The target is a PEGA domain-containing protein from Massilia arenosa: MSKGSGNAVAKSASKPVAKTGRVSLAVLPWGSVTVDGASKGVTPPLKTLNLAPGRHEIKITNPAYAPYTATVTVDEGKTVTVARNFAAPN

The starting antibody Fv, with heavy (H:) and light (L:) chains each numbered sequentially: VH: QVQLVQSGAEVKKPGSSVKVSCKSSGGTFSNIQISWVRQAPGQGLDWMGGIYPYYDYKAYAQKFQGRVTISADIFSNTAYMELNSLTSEDTAVYFCARNGYLRDGFAMDVWGQGTTVTVSS VL: QSALTQPPAVSGTPGQRVTISCSGSDSNIGDNDVNWYQQFPGTAPKLLIYSDNKRPSVVPDRFSGSKSGTSASLAISGLQSEDEAEYYCAAWDSDLREWVFGGGTQLTVL

Computed backbone of the complex, before any changes:
């Protein structure tokens, strides 16, 4: 189970139980977000993805930098963080 | 200090277009978004769209999709908003605003002075 | 019609604490940060609160923000006559892919 390639950091937080879990995005300076091949918009301002439980591929692109891909496991009612600072060394 | 200075007031006829400029001084457009927000007389704020200028990445509010074009010239640090097919309902003050980083946030932290566009016969 | 709902007006007297509510949905306030803007007549809006509860350094600490679920609140303590203005909440909406604003709340200081 991968918590993402590169600098992604996984976190979890307690929330009321739902049929989805959350991915919190912390991207600098910004990135276009694709989840399992589907565009979700640009972060920032996008901050939270609501995804079905299971494994998801999150691709974050910024034309000034190499693409970033993280594989995360989403658990129902939990939050995991995907963080990428494109301008920082690995 | 970053400032946004907009072009002057415009009086337009229905069916015409208007192009408003927004020049940044004291900073560049790198790693920021420029938003356009309008306010009709006595009304609230209405986001029209925005651009990440260095990357020419644009988003438009659905209400304005097809009528608005947002662009930027990174060499002159100037953003533009062009609104076509004007009607009297487009009479408003048009603001540009910088969405910048505030330590740990992303918000419209610098606003232009506004450009009044009046559409009348 | 705004995606975020604010009361159209609130009032208070100097020294009081007033609150301005902002009601949205999961796709905006629930998932994303809430910002608050202050606007005086004839001027551009000014950023007052960002990231739900943070203040720019130039904003006095008597302004505070909070969020619970799909609702946000702006509180103004020690109300002053110069606080009389229009106040807007704003958030990104992940479904619309737009910044959405509340309809605005006119604060009157009596």
């Amino acid at each position: 189970m991968s918590k993402g390639s590169g600098n992604a950091v996984a976190k979890s937080a307690s929330k009321p139980v739902a049929k989805t879990g959350r991915v919190s995005l912390a991207v600098l300076p910004w990135g276009s977000v694709t989840v399992d091949g589907a565009s979700k918009g640009v972060t920032p301002p996008l901050k939270t993805l609501n995804l079905a439980p299971g494994r998801h591929e999150i691709k974050i692109t910024n034309p000034a930098y190499a693409p970033y891909t993280a594989t995360v496991t989403v658990d129902e009612g939990k939050t995991v963080t995907v963080a990428r600072n494109f301008a920082a060394p690995n | 200090q970053v400032q946004l200075v907009q072009s002057g007031a415009e009086v337009k006829k229905p069916g015409s277009s208007v192009k408003v400029s927004c020049k940044s001084s004291g900073g560049t457009f790198s790693n920021i978004q420029i938003s356009w927000v309008r306010q009709a007389p006595g009304q609230g704020l209405d986001w029209m769209g925005g651009i990440y200028p260095y990357y020419d990445y644009k988003a438009y509010a659905q209400k304005f999709q097809g009528r608005v074009t947002i662009s930027a010239d990174i060499f002159s640090n100037t953003a533009y908003m062009e609104l076509n097919s004007l009607t009297s309902e487009d009479t408003a003050v048009y603001f540009c605003a910088r969405n910048g980083y505030l330590r740990d946030g992303f918000a419209m932290d610098v606003w232009g002075q506004g450009t009044t566009v009046t559409v009348s016969s | 019609q705004s995606a975020l709902t604010q009361p159209p007006a609130v009032s208070g007297t100097p020294g009081q604490r007033v609150t301005i509510s902002c009601s949205g949905s999961d796709s905006n306030i629930g998932d994303n940060d809430v910002n608050w803007y202050q606007q005086f007549p004839g001027t551009a809006p000014k950023l007052l609160i960002y990231s739900d509860n943070k203040r720019p350094s130039v904003v006095p600490d008597r302004f505070s923000g909070s969020k619970s679920g799909t609702s946000a609140s702006l509180a103004i303590s020690g109300l002053q006559s110069e606080d009389e203005a229009e106040y807007y909440c704003a958030a990104w909406d992940s479904d619309l892919r737009e910044w959405v604003f509340g309809g605005g709340t006119q604060l009157t200081v009596l």

All structures and binding effects described here are computer predictions, not measurements.

What happens with H:Tyr52Asn in CDR-H2? This candidate is expected to bind about as well as the starting design, which remains the reference. The tyrosine rests against the target's Trp30 and Val42 and hydrogen bonds to the backbone of Pro44 (residues without a prefix are always the target's). The shorter asparagine only grazes Trp30, while H:Tyr57 loses Trp30 and L:Trp92 loses Leu46. The contacts don't explain why these losses cost so little.

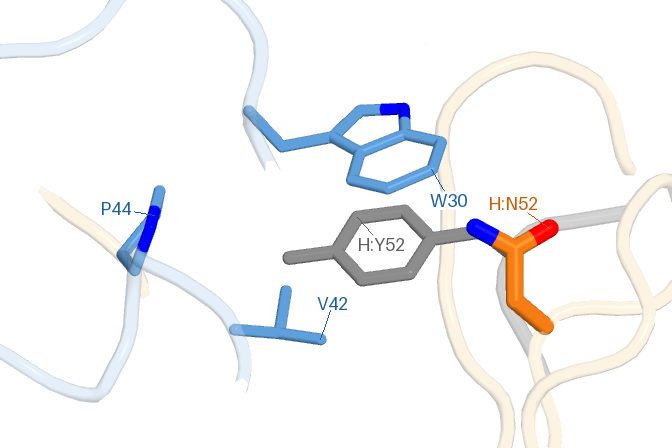
H:Tyr52Asn beside Trp30, Val42 and Pro44, with the old side chain in gray, the new one in orange and the target's residues in blue. Each close-up shows one of several predicted models, with close polar atoms joined by dashes; some don't hold up in repeat predictions, and the text doesn't count them.

How about H:Tyr57Ile in CDR-H2 together with H:Tyr101Trp in CDR-H3? Predicted binding hardly moves, and neither swap is kept. H:Ile57 holds on to Trp30 but gives up Val42. H:Trp101 no longer packs against Pro29, yet it still lies on Leu28 and Pro44 and hydrogen bonds to the Pro29 backbone. The indole NH can donate a hydrogen bond much as a tyrosine hydroxyl does, so the new ring seems to do a similar job.

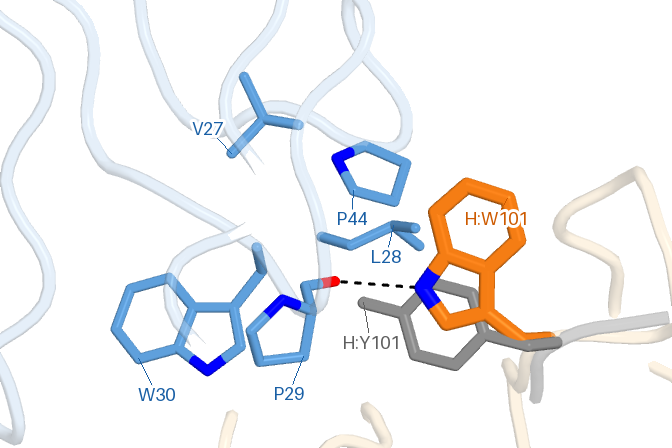
H:Tyr101Trp with the target's Leu28, Pro29, Trp30 and Pro44.

What do L:Asp31Ile in CDR-L1 and L:Ser94Pro in CDR-L3 do? They give what is expected to be a much weaker binder. L:Asp31 forms a salt bridge with Arg22 and a hydrogen bond with Asn50. Isoleucine can make neither, though it packs against Thr48 and Asn50 and keeps the backbone hydrogen bond to Thr48. L:Pro94 settles on Leu46, and the pose shifts, bringing H:Tyr57 to Ser32 and L:Arg97 to Gly41. Putting a greasy group among polar partners is a plausible cause, but the proline may share the blame.

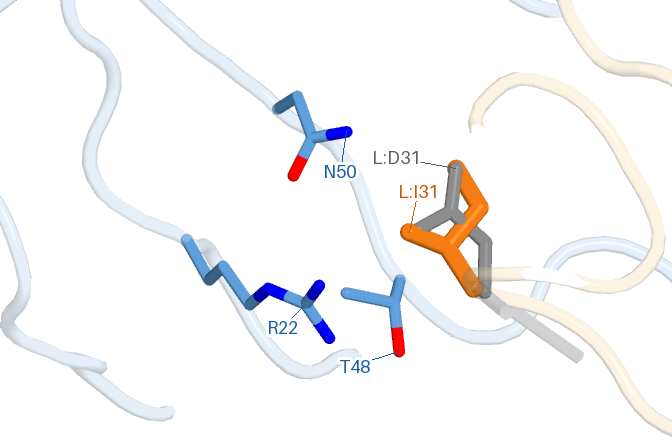
L:Asp31Ile with the target's Arg22, Thr48 and Asn50.

What if H:Phe106Ser, L:Asp33Gly, L:Ser94Pro and L:Arg97Lys arrive together? A far weaker binder is expected, and the complex cannot be placed with confidence. Only the old contacts offer clues: H:Phe106 covers Pro44 and Pro45, L:Asp33 makes a salt bridge with Lys47, and L:Arg97 lies along Lys40 while hydrogen bonding to the Ser39 backbone. Disturbing all of these at once may simply be too much.

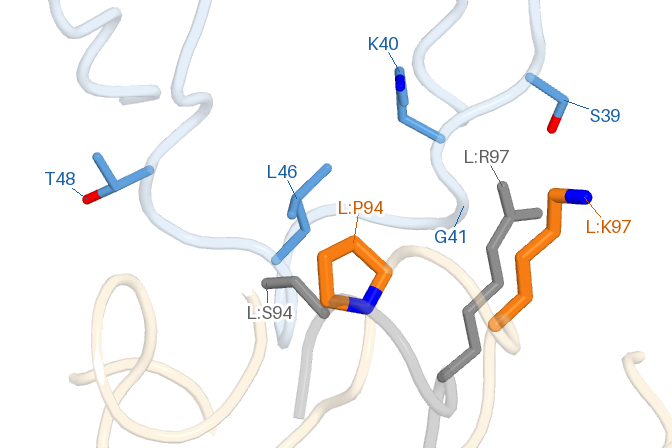
L:Arg97Lys and L:Ser94Pro with the target's Ser39, Lys40, Gly41, Leu46 and Thr48.

And L:Arg97Pro by itself? This one swap is expected to make a much weaker binder. The proline packs against Lys40 and Gly41 but loses the hydrogen bond to the Ser39 backbone. That bond may matter, and proline, which has no backbone NH and little freedom to rotate, may also strain CDR-L3.

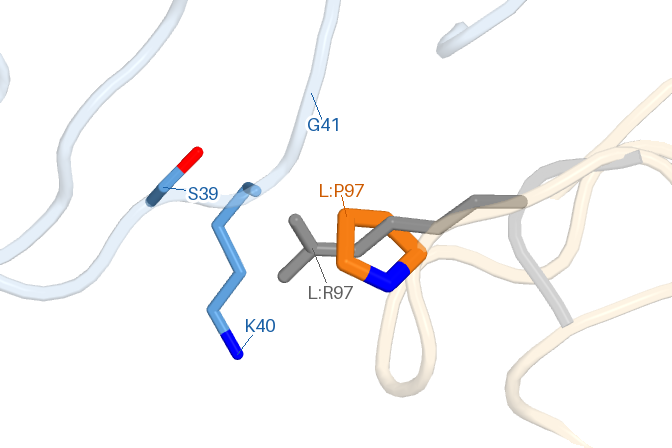
L:Arg97Pro with the target's Ser39, Lys40 and Gly41.

Where does H:Tyr101Phe leave the design? It is expected to be neither a stronger nor a weaker binder, so the reference stands. Removing the hydroxyl removes the hydrogen bond to the Pro29 backbone, while the ring still sits on Leu28, Pro29 and Pro44. That suggests the bond is dispensable when the hydrophobic packing remains.

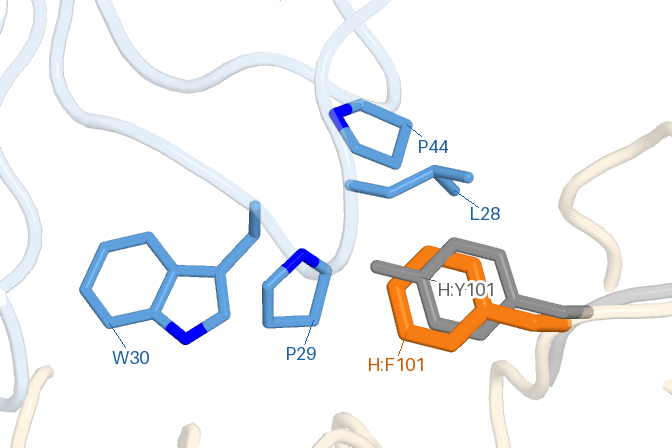
H:Tyr101Phe with the target's Leu28, Pro29, Trp30 and Pro44.

How does a candidate with H:Tyr101Asp, H:Phe106Tyr, L:Gly30Pro and L:Ser94Thr fare? It is expected to be a far weaker binder. H:Asp101 makes no lasting contact, and L:Pro30 loses the glycine's faint touch on Arg22. H:Tyr106 still covers Pro44 and Pro45, and L:Thr94 packs against Leu46. A small charged group is a poor match for the leucine and prolines facing H:101, making it a likely suspect, though nothing separates it from the other swaps.

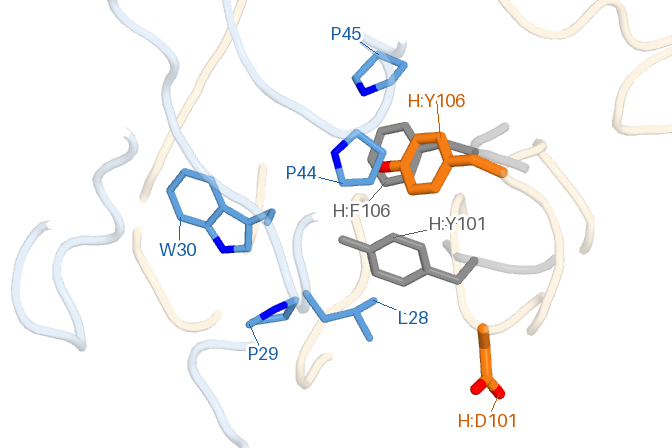
H:Phe106Tyr and H:Tyr101Asp with the target's Leu28, Pro29, Trp30, Pro44 and Pro45.

What comes of pairing H:Tyr52Arg with H:Tyr101Trp? The result is expected to be a stronger binder, and it becomes the reference with both swaps. H:Arg52 lets go of Val42 but keeps the packing on Trp30 and the hydrogen bond to the Pro44 backbone. H:Trp101 again lies on Leu28 and Pro44 and bonds to the Pro29 backbone. Arginine can reach a backbone carbonyl while resting against an aromatic ring, possibly with a cation–π attraction. It is never tried alone, however, so the credit belongs to the pair.

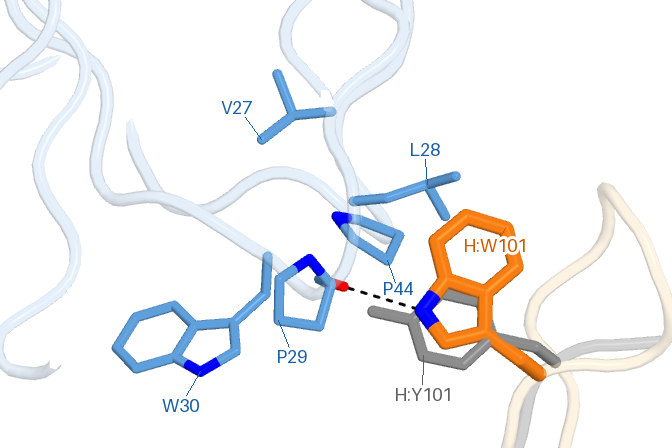
H:Tyr101Trp with the target's Val27, Leu28, Pro29, Trp30 and Pro44.

What is the effect of H:Asn31Tyr in CDR-H1? Binding is predicted to stay about level, and the asparagine is retained. Both side chains pack against Pro29, and the larger ring finds no further partner, so extra bulk appears to buy little here.

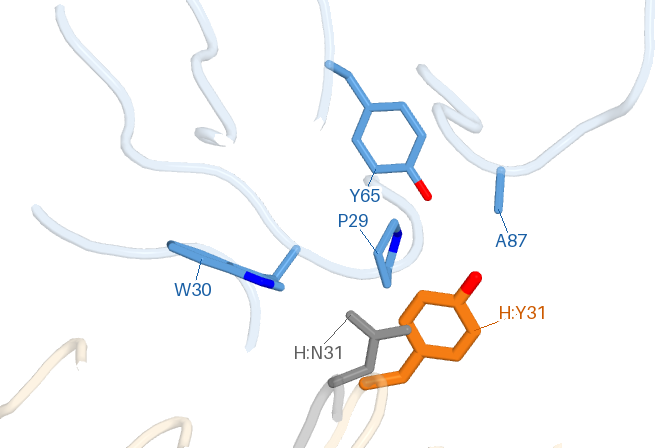
H:Asn31Tyr with the target's Pro29, Trp30, Tyr65 and Ala87.

What about H:Tyr55Ser, H:Trp101Met, H:Phe106Tyr and L:Arg97Asn in one candidate? It is expected to bind much like the reference, which stays in place. H:Ser55 keeps Trp30 but loses Pro63 and Ala64, H:Met101 has no stable contact, and L:Asn97 drops the Ser39 bond and only brushes Lys40 and Gly41. H:Tyr106 covers Pro44 and Pro45. The pose shifts, and the contacts don't account for the even outcome. Still, it suggests that neither a ring at H:101 nor the Ser39 bond is essential in every setting.

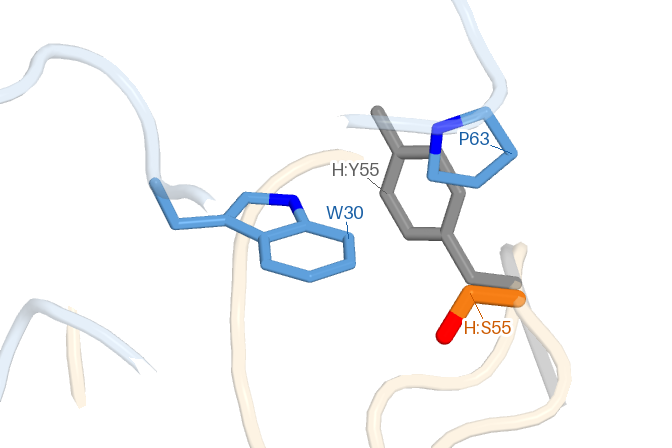
H:Tyr55Ser with the target's Trp30 and Pro63, the old binder laid onto the new pose.

How do L:Asp26Thr, L:Asn32Asp, L:Ser94Gly and L:Arg97Asn play out? Together they are expected to make a weaker binder. L:Thr26 comes just within reach of Asn50, L:Asp32 keeps the hydrogen bond to the Lys47 backbone, and L:Gly94 skims Lys40 and Leu46. L:Asn97 again gives up the Ser39 bond and most of the packing on Lys40 and Gly41. That is the clearest loss, but the previous candidate tolerates the same swap, so its companions may matter too.

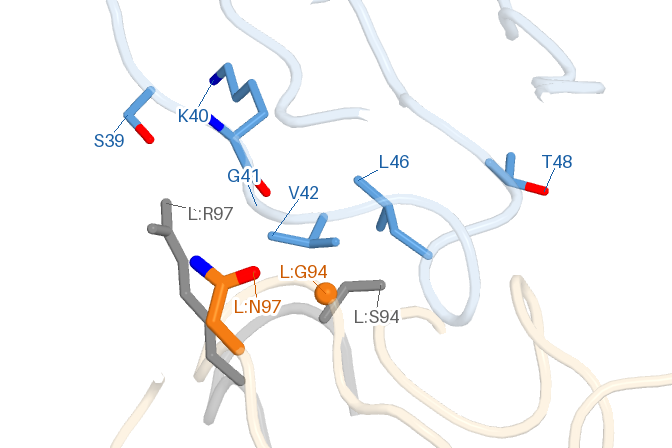
L:Arg97Asn and L:Ser94Gly with the target's Ser39, Lys40, Gly41, Val42, Leu46 and Thr48.

What follows from H:Asn31Asp plus L:Ser94Lys? A weaker binder is expected. H:Asp31 still packs against Pro29, and L:Lys94 packs against Leu46, which the serine only grazes. The contacts alone don't explain the decline. One possibility is that each swap sets a charge beside a nonpolar side chain, shedding water without gaining a salt bridge.

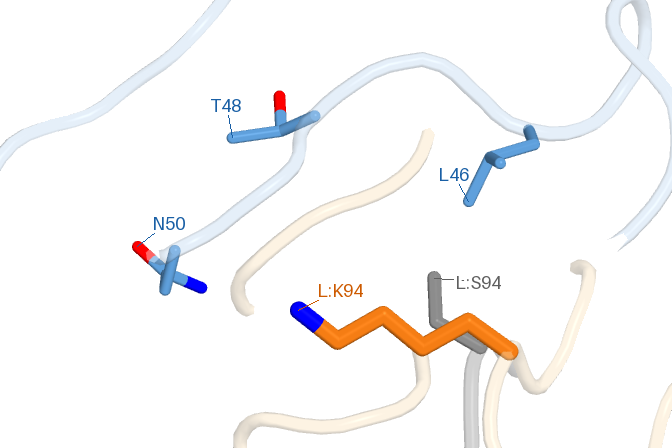
L:Ser94Lys with the target's Leu46, Thr48 and Asn50.

What does L:Trp99Tyr in CDR-L3 do on its own? This candidate is expected to be a stronger binder and takes over as the reference. The gain belongs to this swap, although the contacts don't reveal its source, since both rings pack against Pro45. Aromatic faces generally suit proline, and the smaller ring may just fit more comfortably.

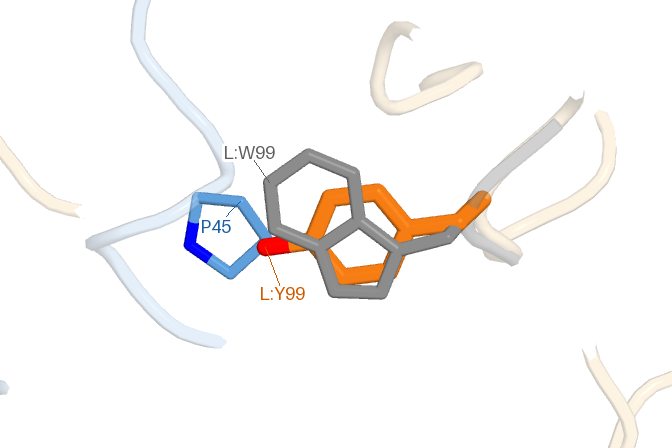
L:Trp99Tyr with the target's Pro45.

And if H:Trp101Val is combined with L:Trp92Phe? The expectation is a much weaker binder. H:Val101 packs against Pro29 but loses Leu28, Pro44 and the backbone hydrogen bond. L:Phe92 keeps Pro45 and adds Leu46, and H:Phe106 picks up Pro45. The short valine probably leaves too much of its patch uncovered, though the earlier methionine candidate loses that patch without a predicted penalty, and L:Phe92 cannot be cleared.

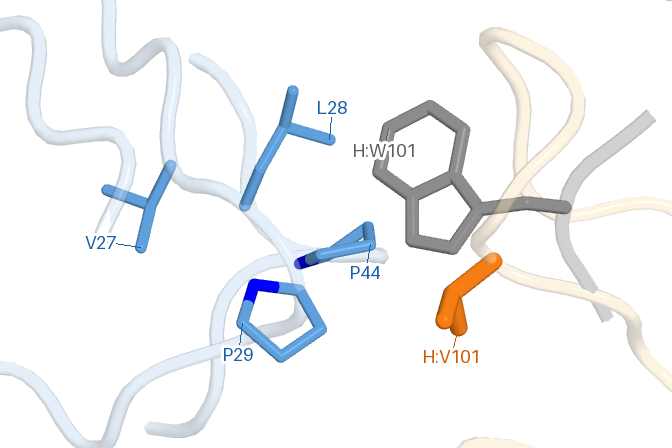
H:Trp101Val with the target's Val27, Leu28, Pro29 and Pro44.

What happens with H:Tyr57Ile, H:Phe106Tyr, L:Asp31Asn and L:Ser94Asn? This combination is expected to be a stronger binder, and all four swaps go into the new reference. L:Asn31 trades the Arg22 salt bridge for a hydrogen bond and adds a backbone-to-backbone bond with Thr48. It releases Asn50, which L:Asp26 now bonds to. L:Asn94 reaches the Thr48 backbone, H:Tyr106 spans Pro45 as well as Pro44, and H:Ile57 keeps Trp30 while losing Pro63. The richer hydrogen bonding around Thr48 is a plausible source of the gain, but no swap is isolated.

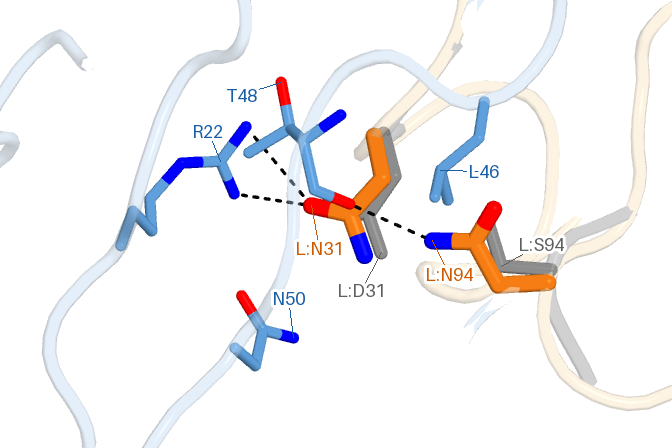
L:Asp31Asn and L:Ser94Asn with the target's Arg22, Leu46, Thr48 and Asn50.

That candidate is the best overall, with a confidently modelled interface and far stronger predicted binding than the start. It carries H:Tyr52Arg, H:Tyr57Ile, H:Tyr101Trp, H:Phe106Tyr, L:Asp31Asn, L:Ser94Asn and L:Trp99Tyr.

Its sequence is: VH: QVQLVQSGAEVKKPGSSVKVSCKSSGGTFSNIQISWVRQAPGQGLDWMGGIRPYYDIKAYAQKFQGRVTISADIFSNTAYMELNSLTSEDTAVYFCARNGWLRDGYAMDVWGQGTTVTVSS VL: QSALTQPPAVSGTPGQRVTISCSGSDSNIGNNDVNWYQQFPGTAPKLLIYSDNKRPSVVPDRFSGSKSGTSASLAISGLQSEDEAEYYCAAWDNDLREYVFGGGTQLTVL

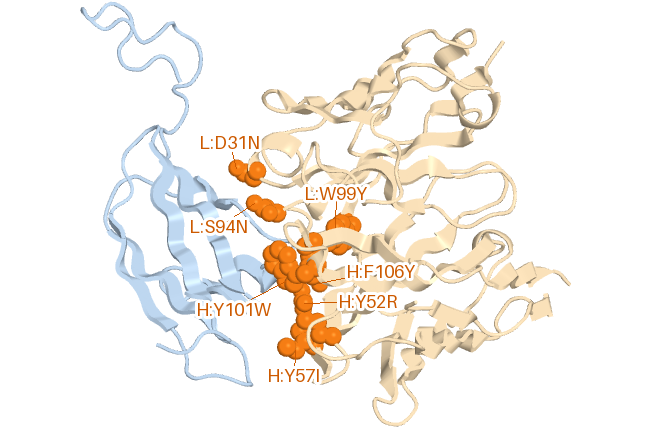
The whole final complex, with the target in pale blue, the binder in pale orange and the side chains that differ from the start as orange spheres.

So what does this target want? Over its nonpolar loop residues, the predictions favor aromatic cover: tryptophan at H:101 on Leu28 and Pro44, tyrosine at H:106 on Pro44 and Pro45, and L:Trp92 and L:Tyr99 on Pro45. At L:99, tyrosine does better than tryptophan. Around Trp30 they favor H:Arg52, which also bonds to the Pro44 backbone, supported by H:Tyr55 and H:Ile57.

Along Arg22, Lys47, Thr48 and Asn50, the predictions favor polar partners: asparagines at L:31, L:32 and L:94, and aspartates at L:26 and L:33, the latter pairing with Lys47. Arginine is the best-supported choice at L:97, facing Ser39 and Lys40.

The clearest thing to avoid is proline at L:97. With less certainty, because they only appear alongside other swaps, the predictions also disfavor aspartate or valine at H:101, isoleucine at L:31, and proline or lysine at L:94.